The target is a YolD-like family protein from Bacillus.

Target sequence: MKFILPEHNEALRQLHLAKKIERLVLSPEQLEEFEYTIATAMSEDLALNFDLFDNRFVREITGKVGYVDHLRKEFKVKDDRGDTNFIRFADILNVKTP

Starting binder sequence: MSPEERRERKERLKRMVQVIKFRLAFRDIRIQNALEERLFELDEEGEGSEEEMRRVRRLMRRIERIVERIFRRLDRILEEIERLQ

Here is the predicted structure of the unmutated complex.
């Protein structure tokens, strides 16, 4: 059992709220659509176009998802230039077929 | 079966496992977000909600442990696929 102090518990709660606020930009329906689109492309070895949050800006990557890192909650994506990119699940703003 | 055909089969199998890992990871996020929302609601209610909040936090930790065990098993399956003839 983890030892929890009152001030430690509040800090964890504030972190959860911050993450929740970020995710409230995306609806449950959008997340379900992302899951379907990504899973289908992975199954068929097809590329995807991702719009990603990058420090107040939108960054675009096109490539194939090759590896899922559940600890970091990210994909390993090889782009069309052959470079490896790591995409955090939380940063995904949109996904579509190219 | 040619070496190329064996490699292609292995890659297909590994992709199938990666799809499973992705779907599990994404659904774990959705479940944890829902439980965090419940914690927020309970905190807003105030008096008398502390025991229920503790139950929700325990459930979140239990799910986290179960999901982590599943990921470890999926990674072992990937290793077994790599070793196939």
């Amino acid at each position: 059992m983890k030892f929890i102090l009152p001030e430690h518990n509040e800090a964890l709660r504030q972190l959860h709220l911050a993450k929740k606020i970020e995710r409230l930009v995306l609806s449950p329906e959008q997340l379900e659509e992302f899951e379907y689109t990504i899973a289908t492309a992975m199954s068929e070895d097809l590329a995807l176009n991702f719009d990603l949050f990058d420090n107040r800006f939108v960054r675009e990557i096109t490539g194939k998802v090759g590896y899922v890192d559940h600890l970091r909650k990210e994909f390993k994506v090889k782009d069309d230039r052959g470079d490896t990119n790591f995409i955090r699940f939380a940063d995904i703003l949109n996904v579509k077929t190219p | 079966m040619s070496p190329e055909e064996r490699r292609e089969r292995k890659e297909r199998l590994k992709r199938m496992v990666q799809v499973i890992k992705f779907r599990l990871a994404f659904r774990d996020i959705r479940i944890q977000n829902a439980l965090e929302e419940r914690l927020f609601e309970l905190d807003e209610e105030g008096e008398g909600s502390e025991e229920e909040m503790r139950r929700v936090r325990r459930l979140m930790r239990r799910i986290e442990r179960i999901v982590e065990r599943i990921f470890r098993r999926l990674d072992r399956i990937l290793e077994e696929i790599e070793r196939l003839q």

All structures and binding outcomes described here are computed, not measured.

## Mutant 1

The binder receives p.Val19Phe, p.Phe26Met and p.Phe71Thr. Its Val19 rests on target Ala39, Met42 and Ser43, its Phe26 on target Leu31 and Glu35, and its Phe71 on target His70. The combination is predicted to be severely damaging. Phe19 keeps only Ala39, Met26 only Glu35, and Thr71 just grazes His70. A ring may be too bulky at 19, though all three sites lose packing.

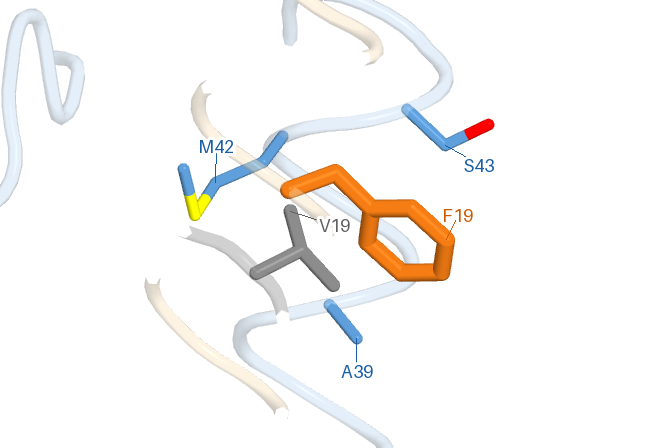
Binder p.Val19Phe beside target Ala39, Met42 and Ser43, with the old side chain gray, the new one orange and target residues blue. These views use one predicted model apiece and draw its polar contacts as dashes; the discussion ignores those that don't recur across predictions.

## Mutant 2

With p.Arg23Asn and p.Glu36Asn, the binder replaces an arginine that pairs with target Glu35 and lies against Ala39, and a glutamate that brushes target His16. Heavy damage is predicted. Asn23 hardly reaches its former partners, Asn36 has no steady contact, and the binder shifts. Weaker anchoring at Glu35 may contribute.

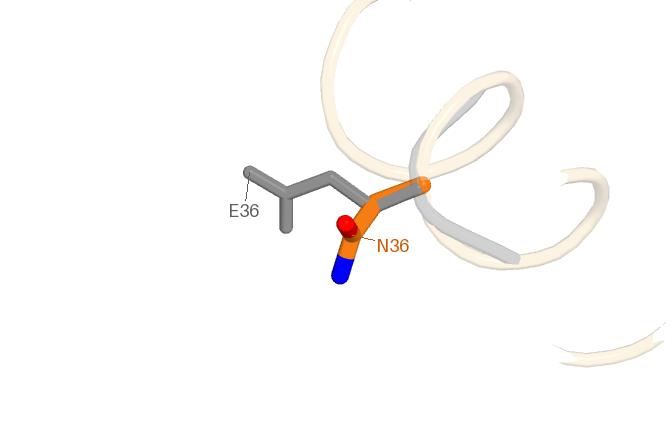
Binder p.Glu36Asn, with the old binder overlaid on the new pose and no target residue near enough to draw.

## Mutant 3

Next come p.Val19Ile, at the contact with target Ala39, Met42 and Ser43, and p.Glu36Gln, near target His16. The pair is predicted to be tolerated, without gain, and is not kept. Ile19 retains Met42 and Ser43, while Gln36 skims target Arg23. One extra carbon at 19 apparently fits.

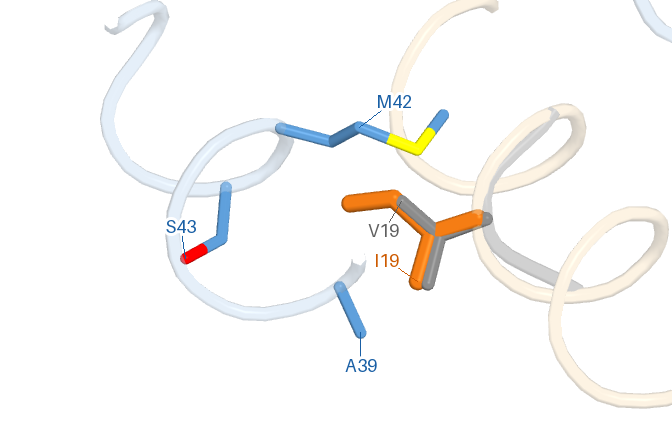
Binder p.Val19Ile with target Ala39, Met42 and Ser43.

## Mutant 4

This mutant combines p.Arg15Glu, p.Phe26Tyr and p.Arg57His. Binder Arg15 forms a salt bridge with target Asp45, Phe26 covers target Leu31 and Glu35, and Arg57 grazes target Asn9. The prediction is strongly damaging. Tyr26 keeps both contacts and His57 has none, while Glu15 loses Asp45. Placing an acid near that aspartate is a plausible cause.

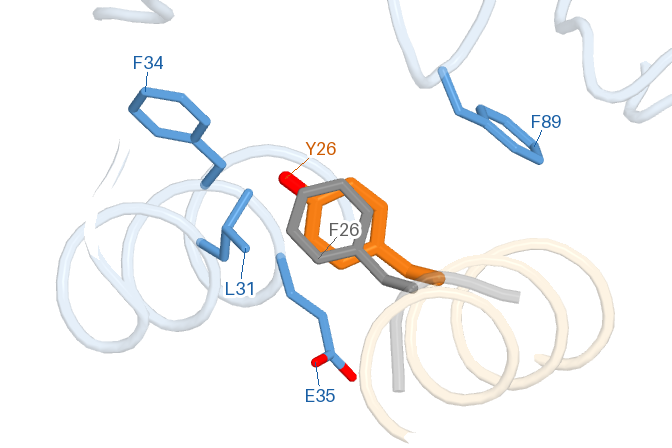
Binder p.Phe26Tyr with target Leu31, Phe34, Glu35 and Phe89.

## Mutant 5

The substitutions are p.Arg15Trp, p.Phe22Arg and p.Phe71Gly. Binder Arg15 and Phe71 meet target Asp45 and His70 respectively, and Phe22 sits among target Glu35, Ile38, Ala39, Met42, Phe75 and Phe89. Together they are predicted to be very damaging. The pose moves, Arg22 keeps only Ala39, and Trp15 and Gly71 make glancing contact. The largely hydrophobic pocket probably accommodates a charge poorly.

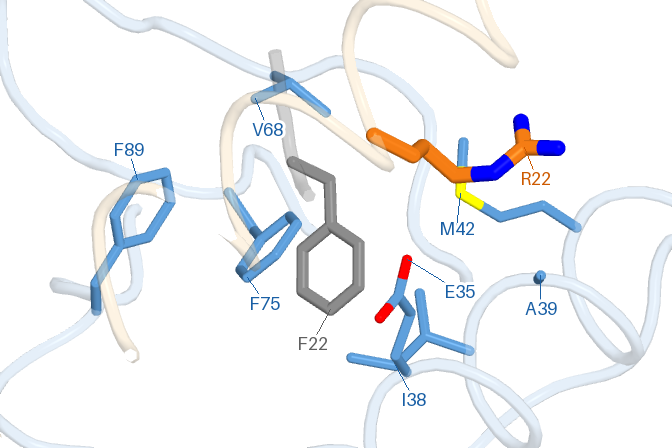
Binder p.Phe22Arg amid target Glu35, Ile38, Ala39, Met42, Val68, Phe75 and Phe89.

## Mutant 6

Here p.Arg23Ser, p.Ile29Val and p.Phe40Tyr alter the binder's contacts with target Glu35 and Ala39, with Lys73 and Phe89, and faintly with Arg13, respectively. They are predicted to be tolerated, leaving the running best in place. Ser23 hydrogen-bonds to Glu35, Val29 keeps Lys73, and Tyr40 leans on target His16. These contacts, and a new salt bridge from binder Asp28 to target Lys73, may offset those lost.

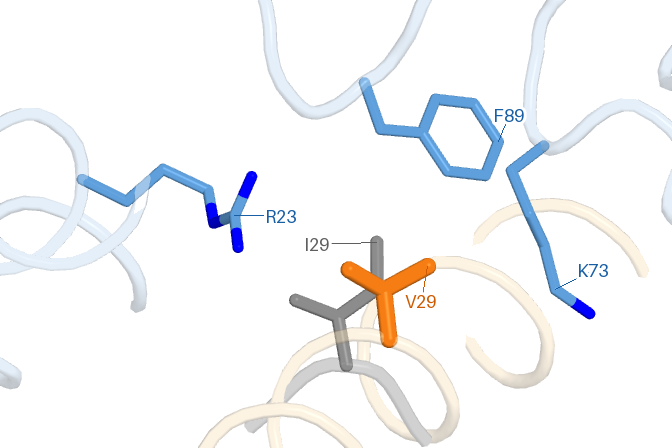
Binder p.Ile29Val with target Arg23, Lys73 and Phe89.

## Mutant 7

In p.Arg23Pro with p.Arg57Lys, the binder exchanges one arginine paired with target Glu35 and another barely reaching target Asn9. The mutant is predicted to be highly damaging. Pro23 touches Glu35 but cannot hydrogen-bond to it, and Lys57 has no steady partner. Proline probably also strains the first helix, which carries most of the interface.

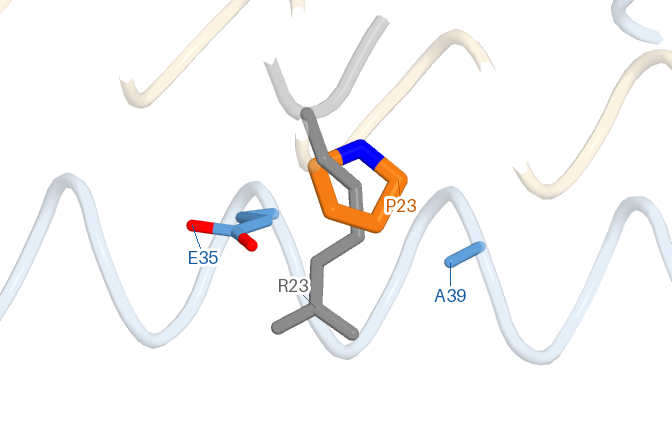
Binder p.Arg23Pro with target Glu35 and Ala39.

## Mutant 8

The substitutions p.Arg15Gln, p.Arg23His and p.Glu68Asp affect the binder's salt bridges to target Asp45 and Glu35 and its hydrogen bond to target His70. This set is predicted to be plainly damaging. Gln15 bonds to the backbone of target Val65 instead, while His23 and Asp68 hydrogen-bond to the original partners. Removing two positive charges facing an acidic surface may explain the decline.

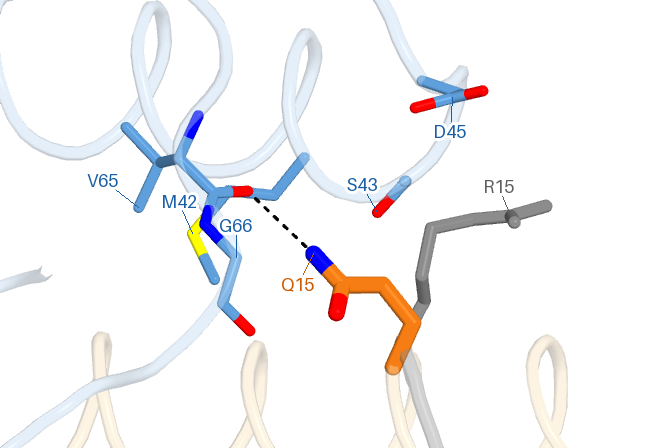
Binder p.Arg15Gln with target Met42, Ser43, Asp45, Val65 and Gly66.

## Mutant 9

Now p.Phe26Glu and p.Ile29Leu replace binder residues lying against target Leu31 and Glu35, and Lys73 and Phe89, respectively. The prediction is that both together are tolerated, with no advantage to carry forward. Glu26 sits near the like-charged Glu35, and Leu29 scarcely meets Lys73. Although binder Ala25 and Asp28 gain contacts with target Lys73, the contacts do not readily explain this tolerance.

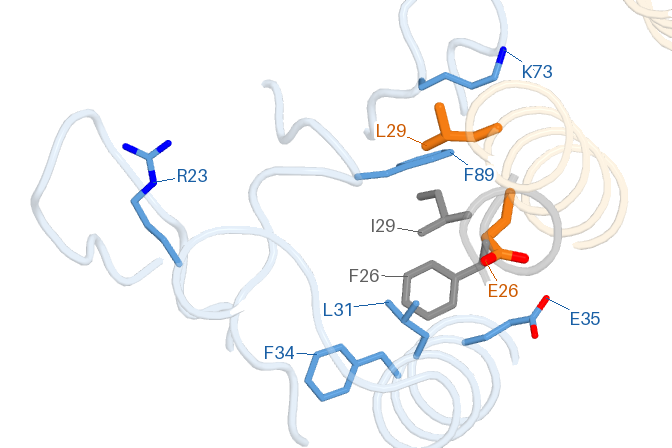
Binder p.Phe26Glu and p.Ile29Leu with target Leu31, Glu35, Lys73 and Phe89.

## Mutant 10

This mutant pairs p.Phe22Tyr, in the target pocket around Ile38, Met42, Phe75 and Phe89, with p.Phe71Gln, against target His70. It is predicted to be tolerated, about level with the running best, and is set aside. Tyr22 trades target Ala39 for Val68, and Gln71 still meets His70. Keeping an aromatic ring likely preserves the pocket's fit.

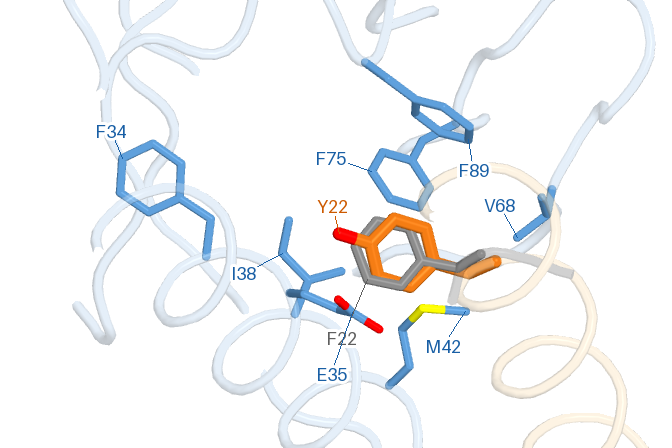
Binder p.Phe22Tyr with target Ile38, Met42, Val68, Phe75 and Phe89.

## Mutant 11

The binder takes p.Gln18Val, p.Phe26Tyr and p.Arg27Asn. Its Gln18 lies on target Tyr67 and bonds to the Val68 backbone, Phe26 covers target Leu31 and Glu35, and Arg27 pairs with that glutamate. Severe damage is predicted. Tyr26 adds a bond to the Leu31 backbone and Asn27 hydrogen-bonds to Glu35, but Val18 and binder Lys21 both lack bonds to target Val68. Losing that backbone anchor and the Arg27 charge may outweigh the additions.

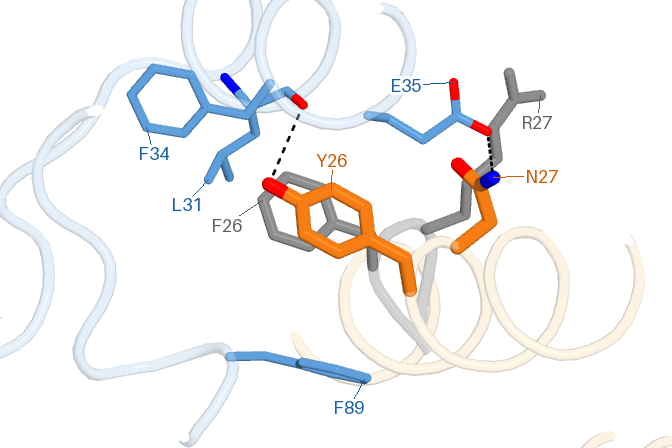
Binder p.Phe26Tyr and p.Arg27Asn with target Leu31, Phe34, Glu35 and Phe89.

## Mutant 12

With p.Glu37Asp and p.Phe71Ile, the binder changes its salt bridge to target Lys20 and its packing on target His70. The pair is predicted to be clearly advantageous and becomes the running best. Asp37 pairs with target Arg23, and Ile71 stays on His70. Binder Phe26 gains target Phe89, and binder Asp28 pairs with target Lys73, although binder Arg15 and Arg30 lose their salt bridges. The shorter acid may suit this basic patch, but neither substitution is tested alone.

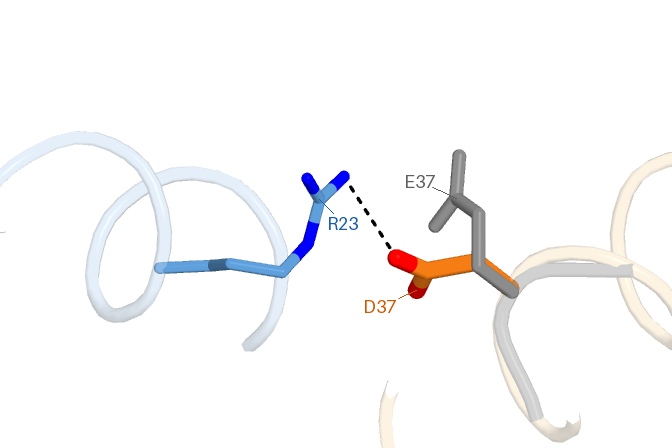
Binder p.Glu37Asp with target Arg23, the old binder overlaid on the new pose.

## Mutant 13

On this background, p.Val19Ser, p.Phe22Val and p.Phe26Leu shrink the binder residues covering target Ala39 to Ser43, the Phe75 pocket, and Leu31, Glu35 and Phe89. The predicted effect is plainly damaging. Ser19 hydrogen-bonds to Ser43, Val22 remains in the pocket, and Leu26 reaches target Phe34 and Phe75. Neither Val22 nor Leu26 touches Phe89, and the bonds to the target Val68 backbone disappear, suggesting a looser seat.

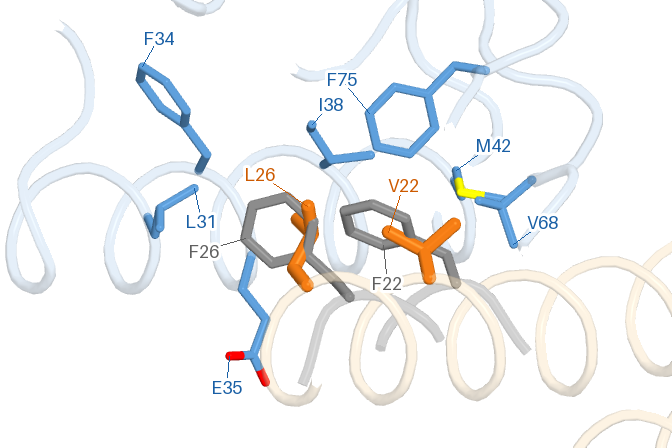
Binder p.Phe22Val and p.Phe26Leu with target Leu31, Phe34, Glu35, Ile38, Met42, Val68 and Phe75.

## Mutant 14

The substitutions p.Arg27Met, p.Phe40Lys and p.Ile71Arg replace the binder's partners for target Glu35, His16 and His70, respectively. They are predicted to be strongly damaging. Arg71 still lies on His70, but Met27 and Lys40 have no steady contacts, and binder Asp37 loses target Arg23. The lost charge at 27, or a lysine facing the target's basic helix, could be responsible.

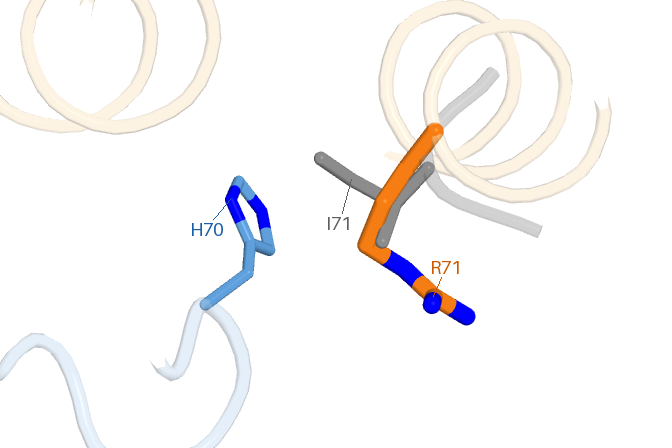
Binder p.Ile71Arg with target His70.

## Mutant 15

Here p.Val19Ala, p.Ile29Val and p.Glu68Asp each shorten a binder side chain. Val19 touches target Ala39, Met42 and Ser43, Ile29 touches target Lys73 and Phe89, and Glu68 now only brushes target His70 and Leu71. The trio is predicted to be clearly advantageous and becomes the running best. Ala19 keeps Ala39 and Met42, Val29 keeps Lys73, and Asp68 hydrogen-bonds to His70. Binder Asp37 adds a bond to target His16. Smaller side chains may let the helices settle more comfortably, though the credit cannot be divided.

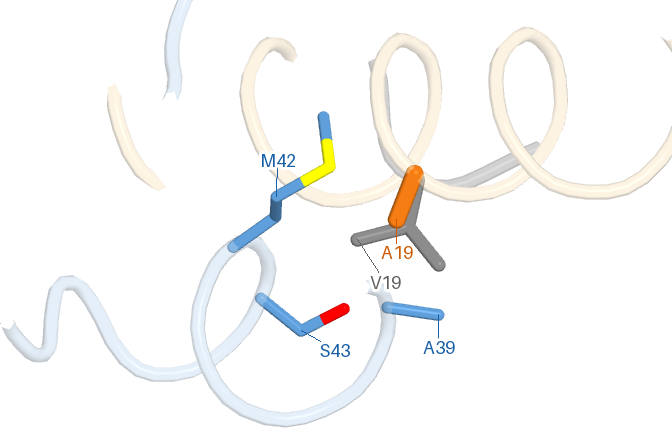
Binder p.Val19Ala with target Ala39, Met42 and Ser43.

## Mutant 16

This mutant carries p.Phe26Lys, p.Gly46Leu and p.Ile71Phe. Binder Phe26 covers target Leu31, Glu35 and Phe89, Gly46 sits in a loop without steady target contact, and Ile71 meets target His70. The prediction is severely damaging. Lys26 loses Leu31, Leu46 finds no partner, and Phe71 retains His70. Poorer packing may matter, as may losing a flexible glycine between the binder's helices.

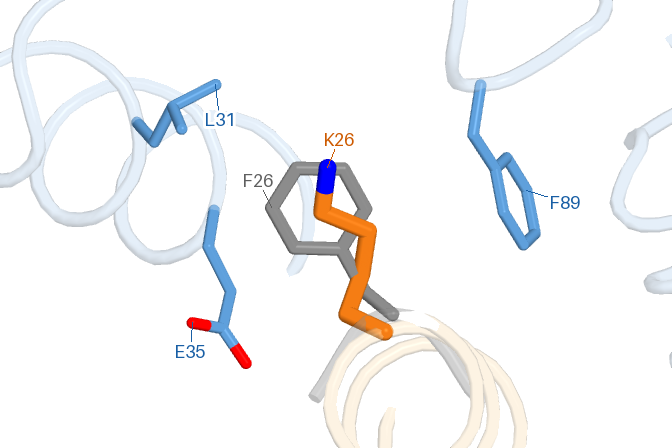
Binder p.Phe26Lys with target Leu31, Glu35 and Phe89.

## The resulting design

The overall best is mutant 15, carrying p.Val19Ala, p.Ile29Val, p.Glu37Asp, p.Glu68Asp and p.Phe71Ile. It is predicted to be greatly advantageous over the start, with a confidently modelled interface.

Final binder sequence: MSPEERRERKERLKRMVQAIKFRLAFRDVRIQNALEDRLFELDEEGEGSEEEMRRVRRLMRRIERIVDRIIRRLDRILEEIERLQ

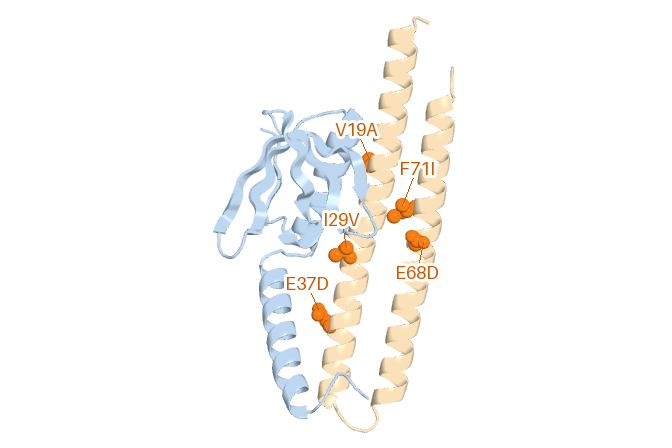
The final complex, with the target pale blue, the binder pale orange and side chains differing from the start as orange spheres.

## What the predictions favor

Because substitutions always come in groups, these preferences are inferences. The binder's first helix carries the interface. The predictions favor an aromatic ring at 22, in the target pocket formed by Ile38, Met42, Phe75 and Phe89, and a compact nonpolar residue at 19, against target Ala39 and Met42. Phenylalanine is the safest choice at 26, although one glutamate mutant is tolerated.

Around this core, they favor binder arginines at 23 and 27 facing target Glu35, with serine tolerated at 23, and Gln18 and Lys21 bonding to the target Val68 backbone. Binder Arg15 is worth keeping, though its salt bridge appears dispensable. Binder Asp28 and Val29 suit target Lys73, Asp37 and Phe40 suit the basic helix around target His16, and Asp68 and Ile71 suit target His70.

In the binder, the predictions argue against a bulky ring at 19, a charged or small residue at 22, an acid at 15, proline within the first helix, and removing the charge at 27.